Q: The target is large ribosomal subunit protein eL18 from a Euryarchaeota archaeon.

Target sequence: MPIPLKTNPELDRTVRELKALSREHGAPIWRAVAERLAGPRRNWPEVNLSRVARHAPKGSTVVVPGVLLSSGTLSVPITVGAFRASGAARRKVEAAGGHALSLLDFARQHPKGAGVRILG

Starting binder: EKYFADVFKDGDNYYVELYKVENGEFVEIYRVDKKIYEELKEKQKNGGFKSDSEWYYYVKDFIESQ

Predicted structure:
Amino acid sequence: MPIPLKTNPELDRTVRELKALSREHGAPIWRAVAERLAGPRRNWPEVNLSRVARHAPKGSTVVVPGVLLSSGTLSVPITVGAFRASGAARRKVEAAGGHALSLLDFARQHPKGAGVRILG
Amino acid sequence: EKYFADVFKDGDNYYVELYKVENGEFVEIYRVDKKIYEELKEKQKNGGFKSDSEWYYYVKDFIESQ
Repeated sequence: MPIPLKTNPELDRTVRELKALSREHGAPIWRAVAERLAGPRRNWPEVNLSRVARHAPKGSTVVVPGVLLSSGTLSVPITVGAFRASGAARRKVEAAGGHALSLLDFARQHPKGAGVRILG
Repeated sequence: EKYFADVFKDGDNYYVELYKVENGEFVEIYRVDKKIYEELKEKQKNGGFKSDSEWYYYVKDFIESQ
């Protein structure tokens, strides 16, 4: 029988590991992202690909401390990390030659956060 | 309106998260046994779902039927 919980263990672990990464590498961006995710879900950004396309040049790296959604077009390769991404958003990012990553995989690839844009 | 269902394992435990963004979010998270986890993973792979919302409602109905 499913047992309802108050909190998501994957979210809790993600928050903890981002904070650890921030301390390890002196990268305040990962603490900032972790704090956004630890806050109320109603405050999480919901970022469509049209917004990514307006704000992120070709080859850039973007992190969404919330949800990546699929509305709009993306025609240049972008590396994007998000806590959640819809299946359609992932497919569109990859079809444009980019990469849609989990937040932890994204942060591990950019441990100092250099050049990473926060969107949302 | 946006819907997600995530069926995942963390350590020795199994979970289902249902996530709906439309009205400032409604999140349901459940700890489930291994049987439920395995059945949902099999259905996710083989069920032919065309959209995130179709998968979401399947999982939601499944959880509510338990």

A: All structures and effects here are computer predictions, with nothing measured in a lab.

Q: The first trial makes two binder changes, D6F and D52T. D6, on the first strand, forms a salt bridge with target R84 but sits near the like-charged target E10. D52, in the second helix, grazes target S86. What happens?

A: The modelled interface improves greatly, and both changes carry forward. F6 packs on target R84, while T52 makes no lasting contact. A hydrophobic ring probably suits the arginine's flat face, and a repulsion is gone, though this trial cannot separate the two changes.

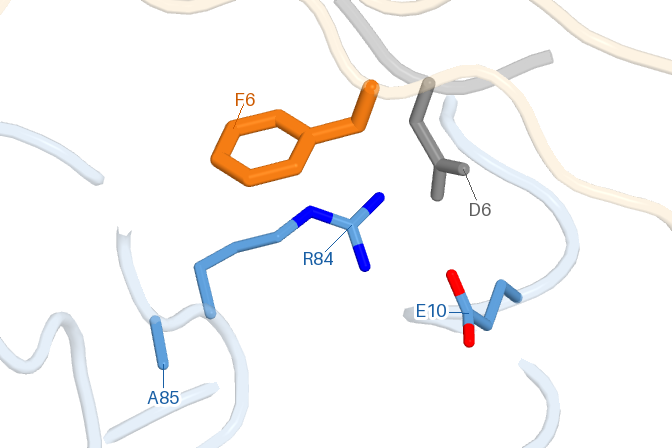
D6F beside target E10, R84 and A85, with the old side chain gray, the new one orange and target residues blue. Throughout, dashed lines are the polar contacts of just the one model drawn; a bond that most other predictions lack is treated as absent in the text.

Q: What about D10T with Y30N? Binder D10 packs on target E10 and pairs with target R13. Y30, on the third strand, lies against target P2, I3 and P4.

A: The predicted effect is strongly negative, and no reliable pose emerges. Losing the salt bridge, the aromatic packing or both could be responsible.

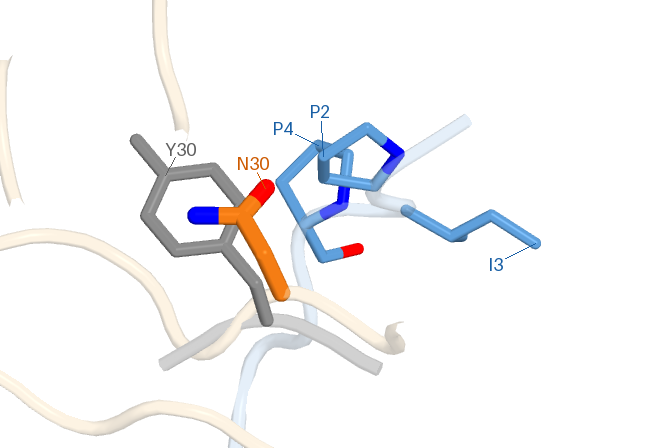
Y30N laid onto the earlier pose, with target P2, I3 and P4.

Q: And D10N alone, at that same salt bridge?

A: It is predicted to be harmful, so D10 stays. N10 only brushes target P9, E10 and R13. Asparagine keeps the size but drops the charge, suggesting that the charge matters.

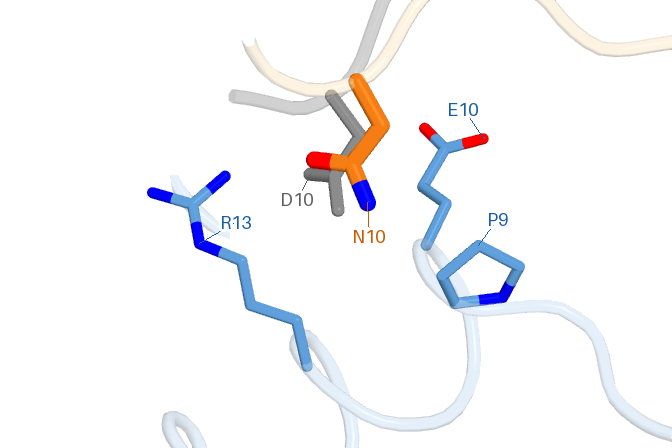
D10N with target P9, E10 and R13.

Q: On the binder's first strand, F4 just reaches target L69. How does F4L fare?

A: The design is predicted to bind more tightly, and L4 is kept. It only skims target V67, L69 and S86, but binder E1 and V21 now pack on target L69, while binder Y19 and E25 lose contacts around target R41 and R42. The smaller side chain may let the binder settle differently.

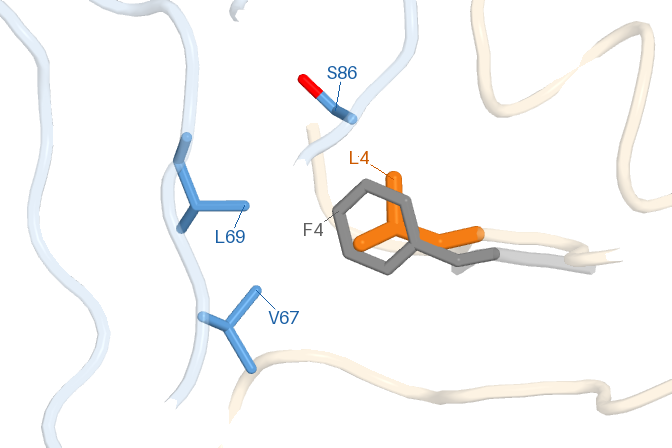
F4L with target V67, L69 and S86.

Q: T52D restores the binder's original aspartate, where threonine grazes target S86. What follows?

A: The modelled interface improves, making this the best design so far. D52 packs on target S86 and hydrogen-bonds to the backbone of target G87 and A88. Those residues begin a helix, whose exposed NH groups likely welcome a carboxylate. This also points to D6F as the source of the first gain.

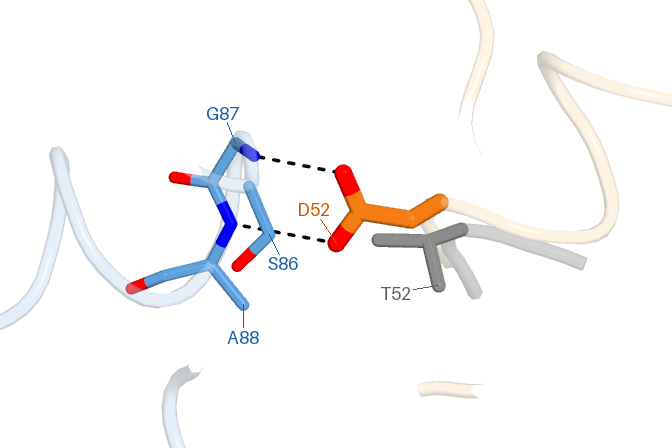
T52D with target S86, G87 and A88.

Q: Binder E25, in a loop, rests on target R41 and R42. What does E25Q do?

A: It is predicted to be harmless but no help, and E25 stays. Q25 still packs on target R42, so the charge seems dispensable.

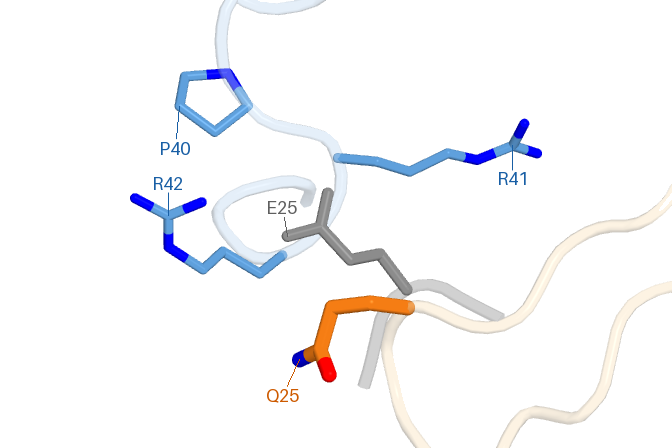
E25Q with target P40, R41 and R42.

Q: Next is F8T, where the binder's first strand packs on target E10.

A: The predicted effect is neutral, so F8 remains. T8 packs on target E10 and adds a hydrogen bond to it, perhaps offsetting the lost ring.

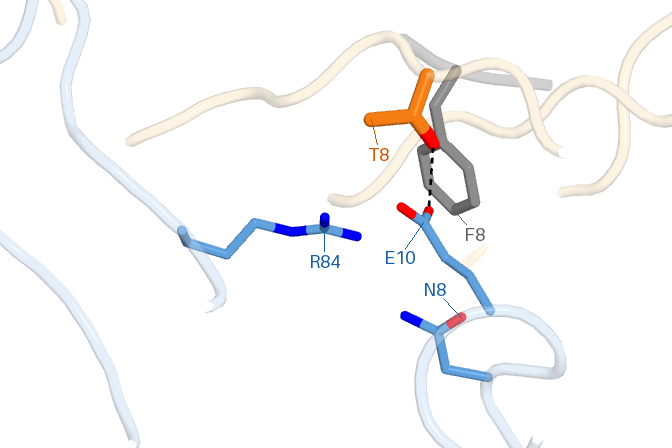
F8T with target N8, E10 and R84.

Q: The binder's N-terminal E1 packs on target L69, S70 and S86, hydrogen-bonding to both serines. What about E1Y?

A: The modelled interface deteriorates sharply, and the change is dropped. Y1 finds no stable contact, and binder D52 loses its bond to target G87. Glutamate's carboxylate probably accepts hydrogen bonds here in a way tyrosine cannot match.

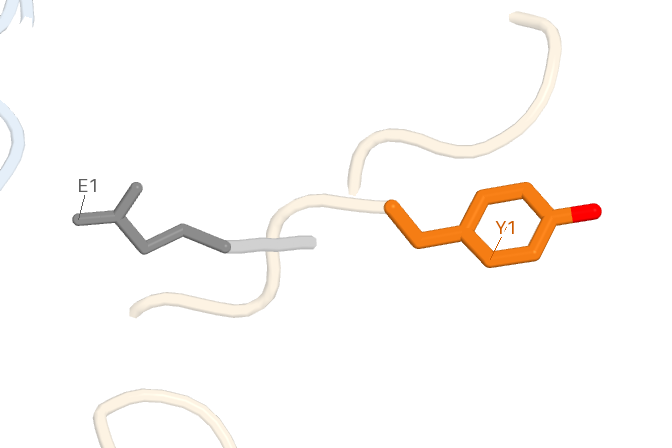
E1Y, with the old binder laid onto the new pose and no target residue near enough to draw.

Q: Now F6R with E17R. Binder F6 packs on target R84, and E17, on the second strand, forms salt bridges with target R41 and R84.

A: This pair is predicted to be very harmful and is discarded. No dependable pose appears. Adding positive charges beside target arginines likely causes repulsion, though neither change can be blamed individually.

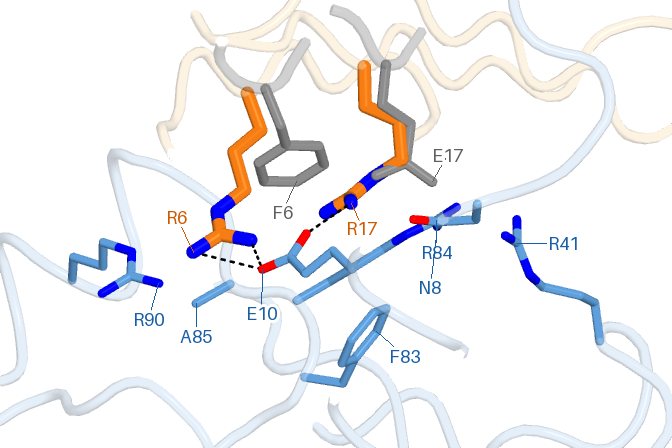
E17R and F6R with target N8, E10, R41, F83, R84, A85 and R90.

Q: How about Y19D with V32A? Binder Y19, on the second strand, hydrogen-bonds to target E46 and packs on target V67. V32, in a loop, touches target P2.

A: The variant is predicted to bind far more weakly and is set aside. D19 pairs with target R41, but binder E17 loses its own bridge to that arginine, and A32 has no lasting contact. The salt bridge seems merely to move while packing is lost at both positions.

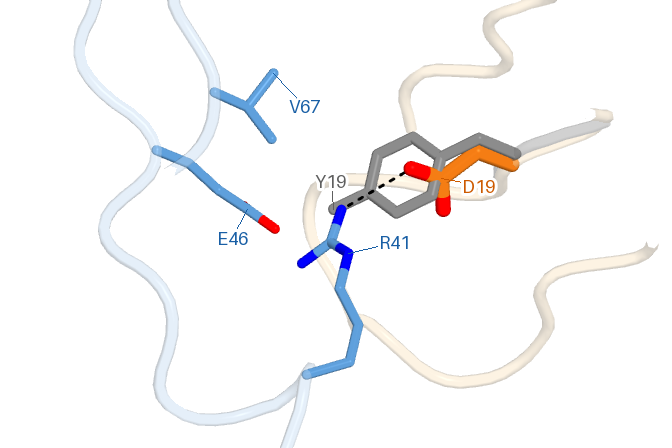
Y19D with target R41, E46 and V67.

Q: Binder Y15, also on the second strand, lies against target L5 and P9. What comes of Y15A?

A: The predicted effect is strongly negative, so Y15 stays. A15 keeps no steady hold on the target, and binder I36 loses touch with target P2. A methyl group is probably too small to cover this hydrophobic patch.

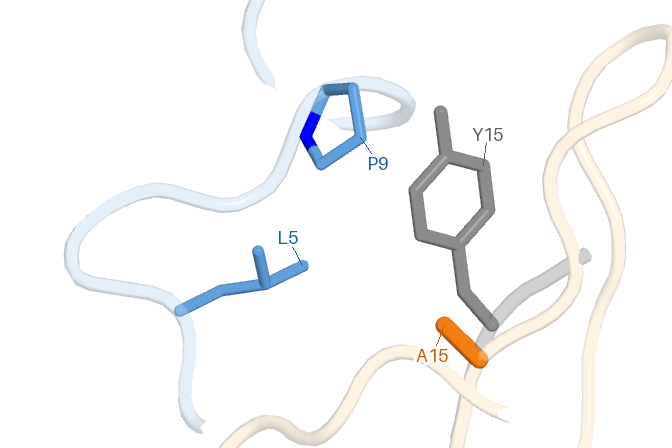
Y15A with target L5 and P9.

Q: Take G11L with I29L. Binder G11, in a loop, has no regular target contact. I29, on the third strand, bonds backbone to backbone with target L5 and packs on target L5 and N8.

A: The modelled interface is about as good as before, and neither change is adopted. L29 keeps the same contacts, as might be expected of a similar side chain. L11 packs on target R13 while binder D10 stops doing so, possibly an even trade.

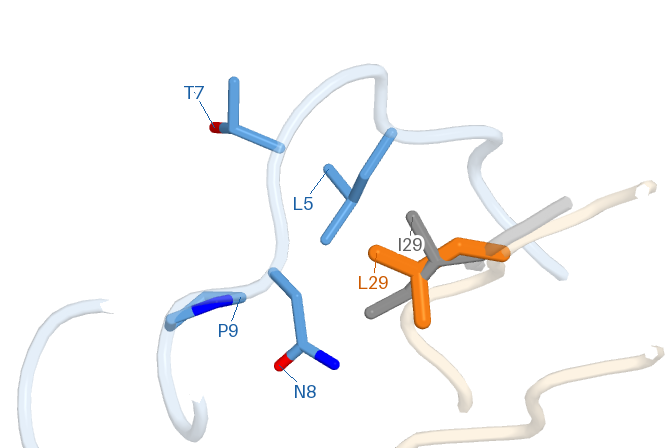
I29L with target L5, T7, N8 and P9.

Q: What does V32S do by itself, where the binder's valine meets target P2?

A: It is predicted to be severely harmful, leaving no trustworthy pose, so V32 stays. Binder Y30, I36, I63 and Q66 also surround that proline, and a small polar residue may spoil this largely hydrophobic pocket. V32A may therefore have contributed to the earlier loss.

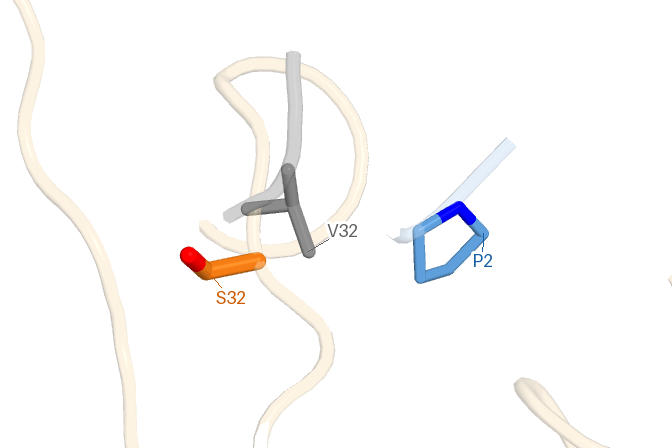
V32S laid onto the earlier pose, with target P2.

Q: F6H exchanges one ring for another where the binder packs on target R84. What is the result?

A: The modelled interface deteriorates badly, and F6 is retained. H6 still packs on target R84 and hydrogen-bonds to it and to target E10, but binder E1 loses packing on target L69 and S86. The local contacts do not explain the drop, though the position seems to prefer a nonpolar ring.

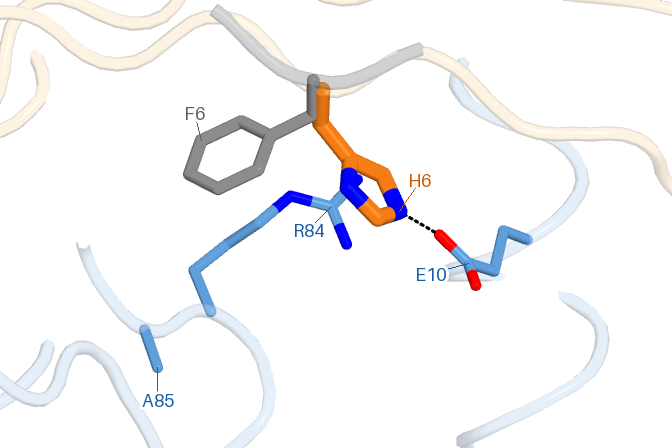
F6H with target E10, R84 and A85.

Q: And E1R with Q66A? Binder E1 holds target L69, S70 and S86, while the C-terminal Q66 packs on target P2.

A: The design is predicted to bind more weakly, so neither is kept. A66 still touches target P2, whereas R1 makes no lasting contact, and binder D52 again loses its bond to target G87. The resemblance to E1Y casts suspicion on E1R, without isolating it.

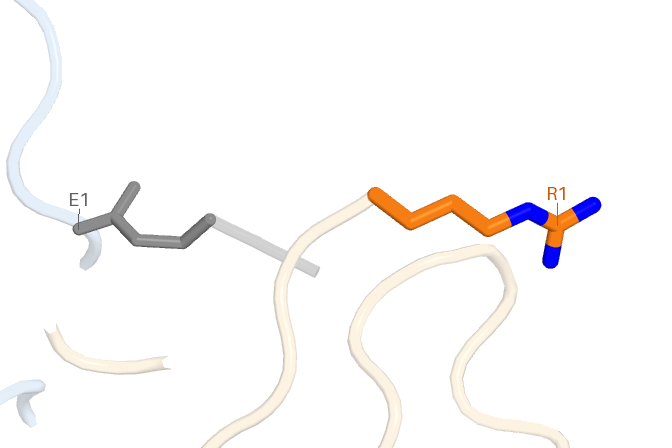
E1R, with the old binder laid onto the new pose and no target residue within drawing range.

Q: Binder V27, on the third strand, packs on target R41. How does V27A do?

A: The predicted effect is negligible, and V27 stays. A27 only brushes target R41, so this packing probably contributes little.

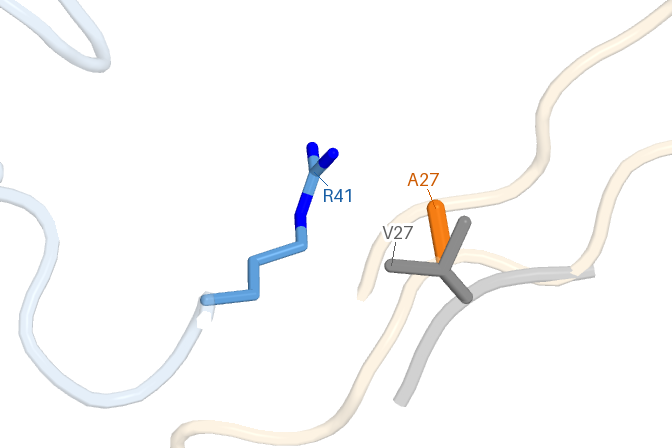
V27A with target R41.

Q: Which design is best overall?

A: The one with F4L and D6F, and with D52 restored. Its interface is confidently predicted and far better than the starting one.

Final binder: EKYLAFVFKDGDNYYVELYKVENGEFVEIYRVDKKIYEELKEKQKNGGFKSDSEWYYYVKDFIESQ

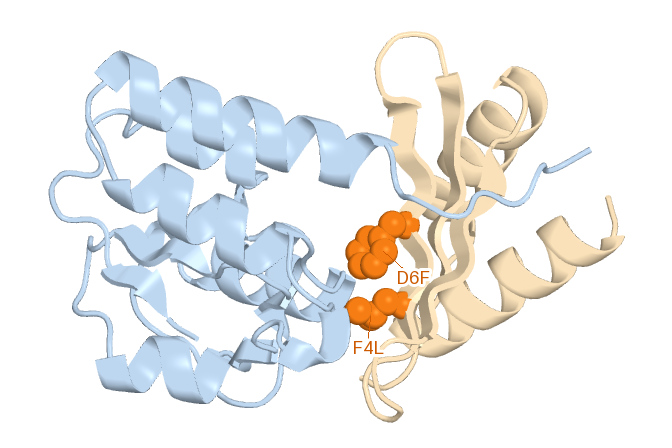
The final complex, with the target pale blue, the binder pale orange and side chains that differ from the start as orange spheres.

Q: What does this target want from a binder?

A: The predictions favor a strand that pairs with the backbone of target I3 and L5, as binder R31 and I29 do. Around it they favor hydrophobic cover: binder V32 on target P2, and Y15 on target L5 and P9. On the binder's first strand, they prefer phenylalanine at 6, against target R84, and leucine over phenylalanine at 4.

They also favor well-placed acids: binder E1 at target S70 and S86, D10 at target R13, and D52 at the backbone of target G87 and A88. Binder E17, Y19 and Y30 look worth keeping, though they are only changed in pairs. Binder positions 8, 11, 25, 27 and 29 tolerate the changes tried.

The predictions argue against shrinking the hydrophobic anchors, replacing those acids, making position 6 polar or facing the target's arginines with positive charge. An extra hydrogen bond or salt bridge does not by itself promise tighter predicted binding.